# Nanobody design against a Roseovarius DNA primase

Target, DNA primase from Roseovarius (possibly a single domain): MQRIFALALAALVLPGGALADKAADCAATTGIVADAVNERSGGNTQQGAIDVLTSDEGGIEEKYAPAVPMLVEWVYTLPEDQLNDAVAESFSEACLAHD

Starting nanobody, numbered sequentially like the target: EVQLQASGGGLVQAGGSLRLSCAASRSVISWYDTGWYRQAPGKQRELVASIDPVGSLKYPDSVKGRFAISRDNAENTVYLQMNSLKPEDTAVYYCNTRRGRKYDFWGQGTQVTVSS

The predicted pose of the binder on its target:
């Protein structure tokens, strides 16, 4: 379940491609995960975090904007005691391991 | 809330070396653009070195070949190795990590003074 879920998530937000493209895509989407953790830890609402990240000031490249709502929603479902830097680190590992 | 702590500045003779450190309170430096800037009195702040999430590096010509930025993601720390220092490198050095205008975090400066 967890491995299949992580692979399905990575497939939805990452186009296939060369290894260099994968590293850039994983770094960008992991950055969105990290931001969502920080926004939730700072008390922002789920929709507030989505709005900030998809705004011009959030700095997310347009190709990754469609992934923001799904990644933020996922972070906002996590247990509060898991809401730390390990979330982004685990996402990055799963993303890079995805074929 | 991201806090950056810069350290490692000091007084050094021309031709010497110095290593600056910038420790982040969160792991954002792995996923943001991170760099070092410097500002001498009466001058504009200028980029000295940067590293992006995939490891791509940038340096202005004034320091290329003498300065090297590196990153330790496990320690949430970025470094600036400064070799062959010159009096014109005298400045306050700041680290920064950023993505867009919303996520833009600066460290406190650390003074570097190069004597002739």
């Amino acid at each position: 379940m967890q491995r299949i879920f992580a692979l399905a998530l990575a497939a939805l937000v990452l186009p296939g491609g060369a290894l260099a493209d994968k590293a850039a895509d994983c770094a960008a989407t992991t950055g969105i995960v990290a931001d969502a953790v920080n926004e939730r830890s700072g008390g922002n609402t789920q929709q507030g975090a989505i709005d900030v990240l998809t705004s011009d000031e959030g700095g997310i490249e347009e190709k990754y904007a469609p992934a923001v709502p799904m990644l933020v929603e996922w972070v906002y479902t996590l247990p509060e005691d898991q809401l730390n830097d390990a979330v982004a680190e685990s996402f990055s590992e799963a993303c890079l391991a995805h074929d | 809330e991201v806090q950056l702590q810069a350290s490692g500045g000091g007084l050094v003779q021309a031709g010497g070396s110095l290593r600056l450190s910038c420790a982040a309170s969160r792991s954002v430096i792995s996923w943001y653009d991170t760099g070092w800037y410097r500002q001498a009195p009466g001058k504009q702040r200028e980029l000295v070195a940067s590293i992006d999430p995939v490891g791509s590096l940038k340096y202005p010509d004034s320091v290329k070949g003498r300065f090297a930025i590196s990153r330790d993601n496990a320690e949430n720390t970025v470094y600036l190795q400064m070799n062959s220092l010159k009096p014109e490198d005298t400045a306050v050095y700041y680290c920064n990590t950023r993505r867009g205008r919303k996520y833009d975090f600066w460290g406190q400066g650390t003074q570097v003074t190069v004597s002739s």

All structures and binding effects described here are computed predictions, and none has been measured.

## The CDR3 and CDR1 contacts

The first mutant is R99N. In the starting nanobody, which serves as the initial reference, Arg99 forms a salt bridge with the target's Asp35 and rests against Gly31, Gly59 and Ile60. Predicted binding is sharply reduced. Asn99 only hydrogen-bonds to Asp35, and although other polar contacts appear nearby, they apparently cannot replace arginine's charge and reach in this background.

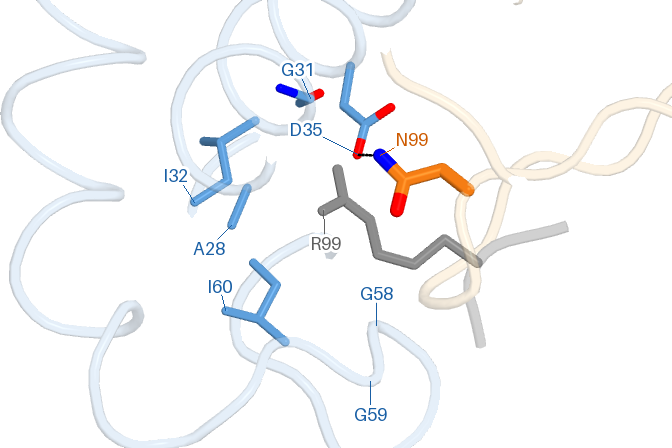
R99N near target Gly31, Asp35, Gly59 and Ile60, with the old side chain in gray, the new one in orange and target residues in blue. Only one of the repeated predictions is pictured each time, with dashes for its possible hydrogen bonds; the text counts only contacts that most of the models share.

S27D/W31L changes CDR1, where the backbone of Ser27 hydrogen-bonds to the target's Asp85 and Trp31 lies against its Thr30, Gly31 and Ser92. The modelled interaction gets much weaker, with no reliable pose. An aspartate beside Asp85 may be repelled, and leucine offers less surface than tryptophan; either could be responsible.

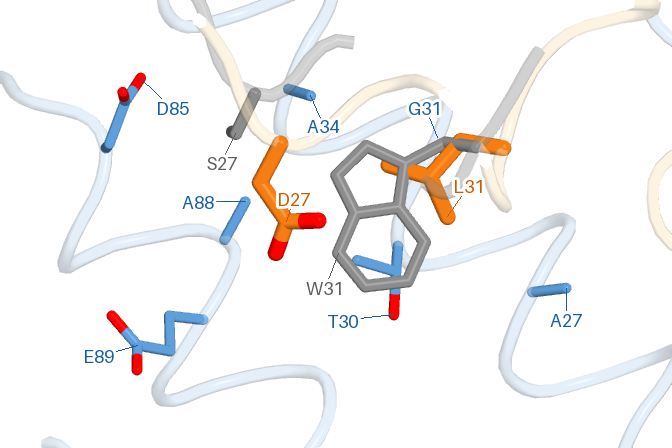
S27D/W31L with target Thr30, Gly31, Asp85 and Glu89.

Y103F removes the hydroxyl from Tyr103, which touches the target's Asp35 and Leu53 and hydrogen-bonds to Glu39. Predicted affinity rises, and this mutant becomes the reference. Phe103 gives up the hydrogen bond but adds contact with Val52 and Gly58, suggesting that the ring's fit against this partly nonpolar surface matters more than the hydroxyl.

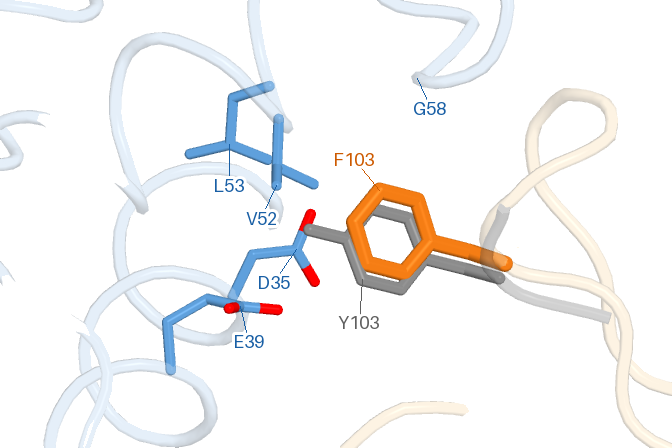
Y103F with target Asp35, Glu39, Val52, Leu53 and Gly58.

In R99D/G100K, the arginine being replaced pairs with the target's Asp35, hydrogen-bonds to the Gly58 backbone and contacts Gly59 and Ile60. Gly100 only grazes target residues 57 to 59. The pair is computed to be highly unfavorable, and no dependable pose emerges. Asp99 would face a like charge in Asp35, and lysine may crowd the loop.

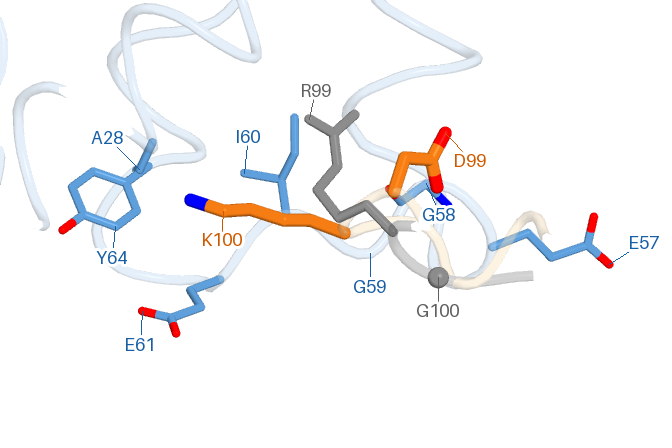
R99D/G100K laid onto the reference's pose, with target Glu57, Gly58, Gly59 and Ile60.

G100D/F103V replaces the same glycine along with Phe103, whose ring meets the target's Asp35, Val52, Leu53 and Gly58. This mutant is predicted to bind far more weakly and cannot be placed with confidence. Plausible causes are an added negative charge near the target's Glu57 and a valine too short to stand in for the ring.

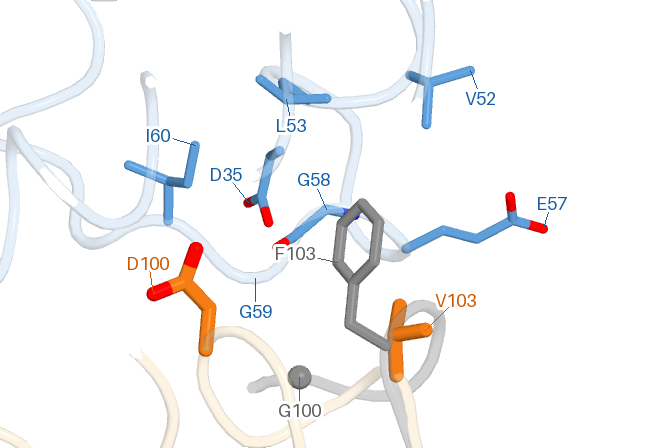
G100D/F103V with target Asp35, Val52, Leu53 and Glu57.

## CDR2 and the contacts around Glu57

P53G/K102R alters Pro53 in CDR2, which brushes the target's Ala27, and Lys102, which lies against the target's Val52 and Glu57 and shares a backbone hydrogen bond with the latter. Predicted binding is improved, and both mutations pass into the reference.

Arg102 keeps lysine's contacts and adds a salt bridge to the target's Glu39, while Gly53 remains peripheral. The binder's Ser27 and Trp31 also pick up contacts with the target's Glu89. The salt bridge is a likely contributor, though glycine's flexibility could help too, and neither mutation is tested alone.

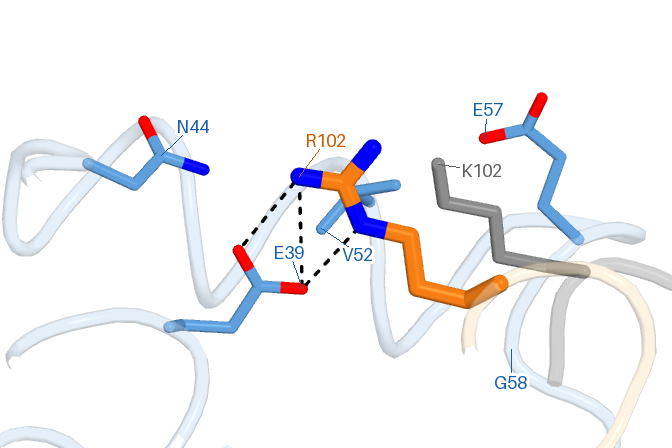
K102R with target Glu39, Val52 and Glu57.

## The aromatic residues and their neighbors

S27R/W31Y/Y32D changes much of the CDR1 face. Ser27 hydrogen-bonds to the target's Asp85 and Glu89, Trp31 covers its Thr30, Ala88, Glu89 and Ser92, and Tyr32 hydrogen-bonds to its Asp35 and Asn38. Predicted affinity falls steeply, leaving no trustworthy pose. A smaller ring at 31 and an acid facing Asp35 are both suspects, but the effects cannot be separated.

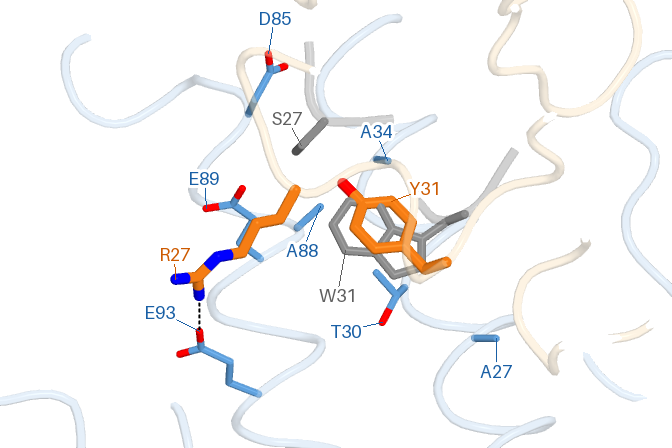
S27R and W31Y with target Thr30, Asp85, Ala88 and Glu89.

F103L swaps the CDR3 ring for a branched aliphatic side chain. In the current reference, Phe103 sits against the target's Asp35, Asn38 and Glu39. The modelled interaction gets weaker. Leu103 makes only glancing contact with Asn38, and the neighboring Arg102 loses its backbone hydrogen bond to the target's Glu57. Hydrophobicity alone seems insufficient here without the breadth of a flat ring.

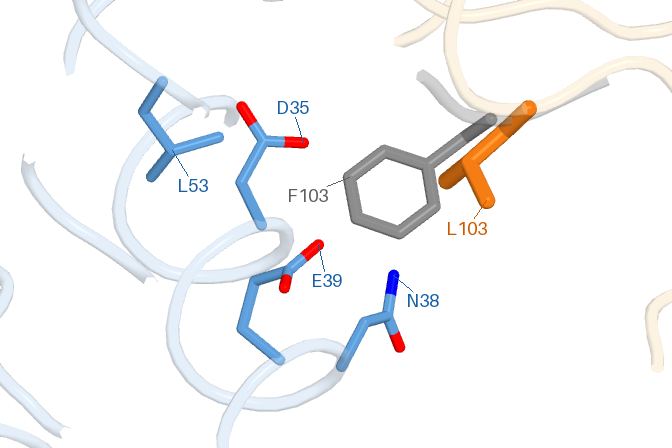
F103L with target Asp35, Asn38, Glu39 and Leu53.

W31F/R102Y/F103Y touches both loops. It replaces Trp31 over the target's Thr30 and Ala88, Arg102 at its salt bridge with Glu39, and Phe103 beside Asp35 and Asn38. Predicted binding is greatly reduced, and the pose is too uncertain to read contacts from. Shrinking one ring, removing a charge and undoing Y103F may all contribute.

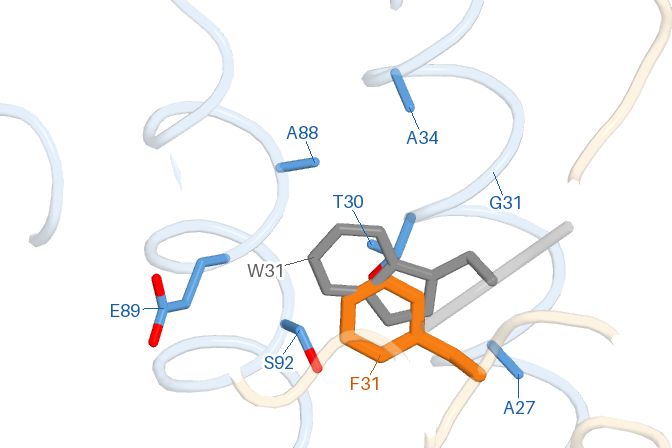
W31F with target Thr30, Ala88, Glu89 and Ser92.

Y32A/R102Y replaces Tyr32, the hydrogen-bond partner of the target's Asp35 and Asn38, and Arg102, which contacts its Glu39, Val52 and Glu57. The combination is computed to be strongly unfavorable. Ala32 has no stable contact, and the nanobody shifts so that Tyr102 lies against the target's Asn38, Glu39 and Gly42, away from Glu57. Losing polar anchors in both loops probably lets the pose slide.

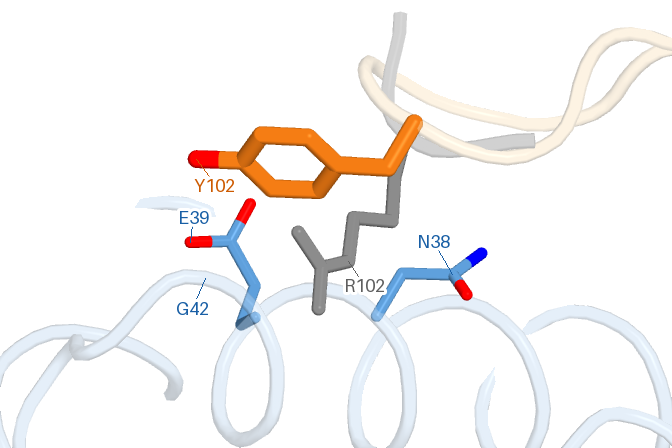
R102Y with target Asn38, Glu39 and Gly42, the reference binder laid onto the mutant's pose.

W31F/F103Y exchanges two rings: Trp31, which reaches from the target's Thr30 to Ser92, and Phe103, next to its Asp35, Asn38 and Glu39. The mutant is predicted to bind much more weakly. Phe31 touches Thr30, Gly31 and Ala88 but misses Glu89 and Ser92, while Tyr103 regains the hydrogen bond to Glu39. Since tyrosine was already the less favored residue at 103, the smaller ring at 31 need not account for the whole loss.

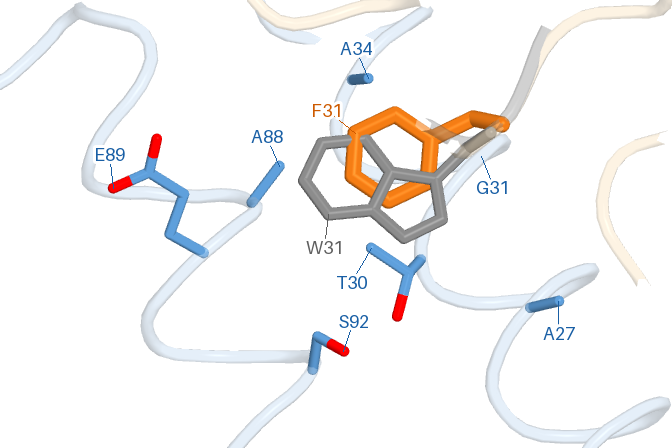
W31F with target Thr30, Gly31, Ala88 and Ser92.

W31F/R102Y leaves Phe103 in place while changing Trp31, on the target's Thr30 and Ala88-to-Ser92 patch, and Arg102, paired with its Glu39. Predicted affinity falls a long way. Phe31 settles on Thr30, Gly31 and Ala34, abandoning the helix that carries Ala88. Tyr102 keeps the Val52 and Glu57 contacts but offers Glu39 a neutral hydrogen bond in place of a salt bridge. Both differences plausibly carry a cost.

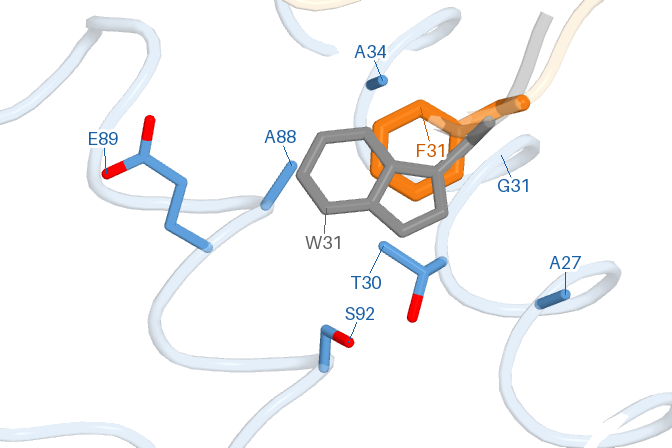
W31F with target Thr30, Gly31, Ala34 and Ala88.

W31F/G53P/F103R changes the same tryptophan, restores proline where Gly53 skims the target's Ala27, and replaces the ring against its Asp35, Asn38 and Glu39. The modelled interaction gets far weaker. Phe31 holds Thr30, Ala88 and Glu89 but not Ser92, and Pro53 remains marginal. Arg103 forms a salt bridge with Glu39 but leaves Asp35. The new charge pair apparently does not offset the lost aromatic surface or any effect of proline on CDR2.

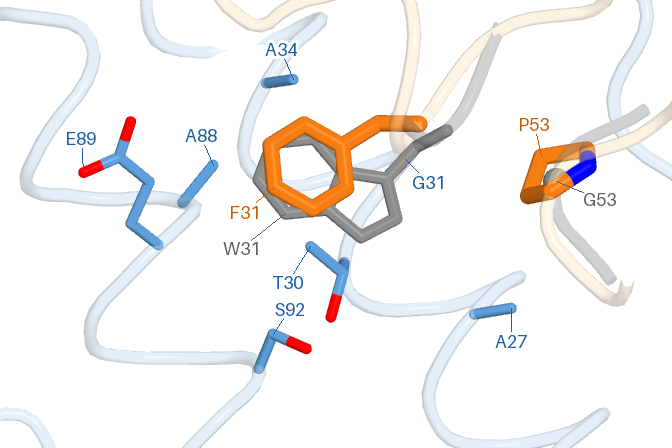
W31F and G53P with target Ala27, Thr30, Ala88 and Glu89.

## The acidic patches at Glu39 and Glu89

S27G/R102Y alters Ser27, which hydrogen-bonds to the target's Asp85 and Glu89, and Arg102, the partner of its Glu39. Predicted binding is heavily reduced. Gly27 keeps the backbone bond to Asp85 but loses Glu89, and Tyr102 stays on Val52 and Glu57 without engaging Glu39. With those backbone bonds intact, the missing side-chain contacts to the glutamates are a likely cause.

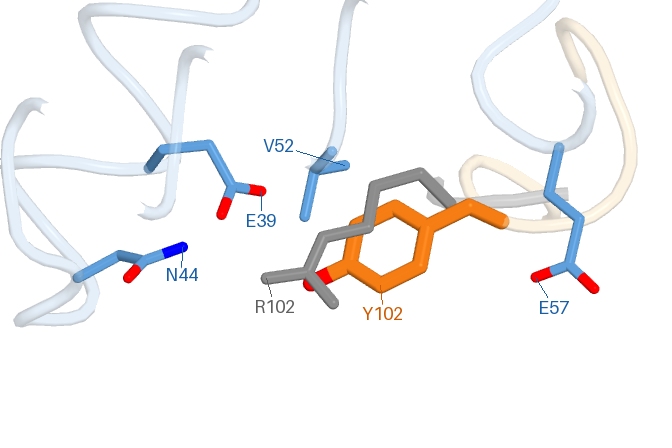
R102Y with target Glu39, Val52 and Glu57.

R102E reverses the charge of Arg102, which bridges to the target's Glu39 and lies along Val52 and Glu57. On its own, this mutation is computed to be very unfavorable. Glu102 retains the backbone bond to Glu57 but sits close to Glu39, and a new salt bridge from the binder's Arg101 to Glu57 does not compensate. Repulsion replacing attraction is the simplest explanation.

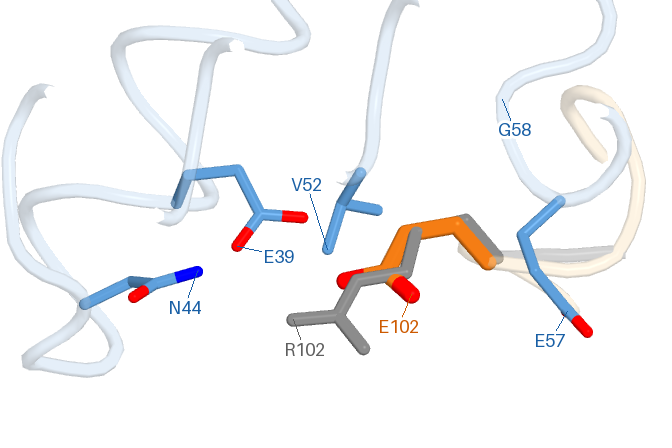
R102E with target Glu39, Val52 and Glu57.

In V28L/S30R/R99N, the original Val28 lightly touches the target's Ala34 and Asn38, Ser30 has no consistent contact, and Arg99 rests on its Gly31 and pairs with Asp35. The mutant is predicted to bind more tightly and takes over as the reference.

Leu28 stays peripheral, Arg30 lies against the target's Glu89, Asn99 hydrogen-bonds to Asp35, and the binder's Trp31 extends to the target's Ala27. The contacts do not fully explain why a mutant containing R99N fares well here, after that mutation did so poorly alone. Arg30 may restore positive charge near an acidic surface, or the earlier CDR3 changes may make Arg99 less necessary.

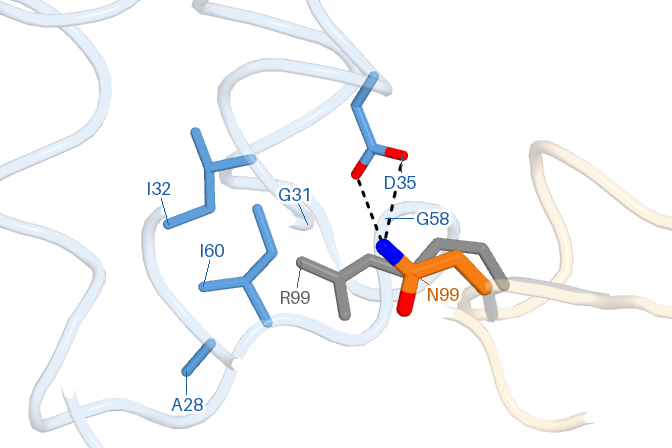
R99N with target Gly31, Asp35, Gly58 and Ile60.

## The rings at positions 31 and 103

W31F/F103R replaces Trp31, now spanning the target's Ala27, Thr30, Ala88, Glu89 and Ser92, and Phe103, still against its Asp35, Asn38 and Glu39. Predicted affinity falls sharply, and no convincing pose is found. Reduced aromatic contact in both loops is a plausible reason, though neither mutation can be singled out.

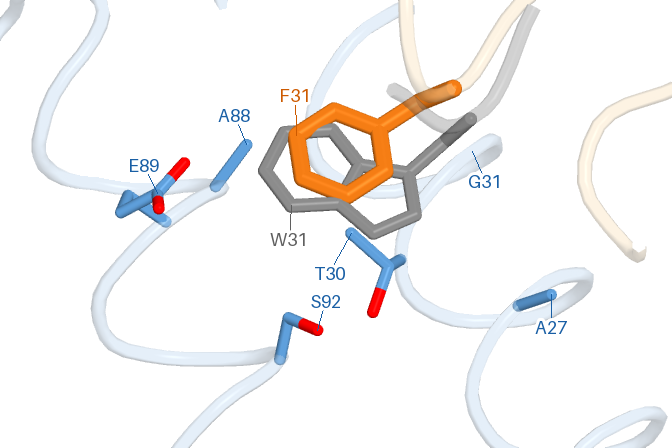
W31F with target Ala27, Thr30, Ala88, Glu89 and Ser92.

## The interface as a whole

The best design carries V28L/S30R/P53G/R99N/K102R/Y103F. It is predicted to bind far more tightly than the starting nanobody, with a confidently modelled interface.

Final nanobody: EVQLQASGGGLVQAGGSLRLSCAASRSLIRWYDTGWYRQAPGKQRELVASIDGVGSLKYPDSVKGRFAISRDNAENTVYLQMNSLKPEDTAVYYCNTRNGRRFDFWGQGTQVTVSS

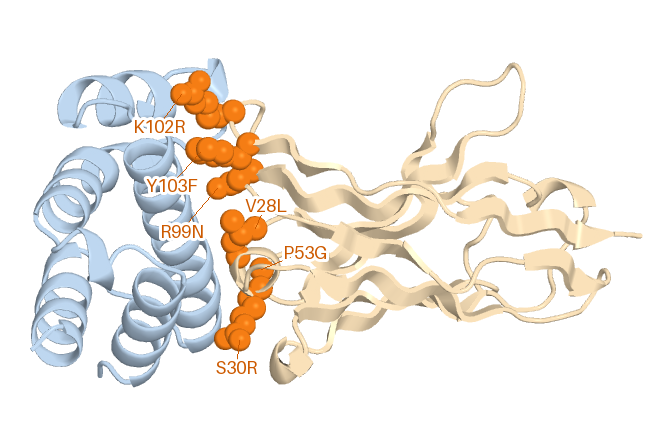
The final complex, with the target in pale blue, the binder in pale orange and side chains that differ from the start as orange spheres.

The predictions favor a binder that combines broad rings with positive or hydrogen-bonding side chains facing the target's acids. In CDR1, Trp31 spans the target helices bearing Thr30 and Ala88. Every mutant replacing it has much weaker predicted binding, although it is never changed alone. Around it, the binder's Arg26 and Ser27 engage the target's Asp85, Ser27 and Arg30 meet Glu89, and Tyr32 hydrogen-bonds to Asp35 and Asn38.

In CDR3, phenylalanine is favored over both tyrosine and leucine at 103. Arginine suits 102, where it forms salt bridges with the target's Glu39 and Glu57 in the final model, while the backbone at 101 and 102 also bonds to Glu57. Position 99 supplies a hydrogen-bond donor to the target's Asp35, with asparagine favored only in the company of other mutations.

The predictions argue against smaller side chains at binder positions 31, 32 and 103, and against giving up the positive charge at 102. Above all, they disfavor adding acids to the binding loops: every mutant that does so has far weaker predicted binding, with R102E as the isolated example.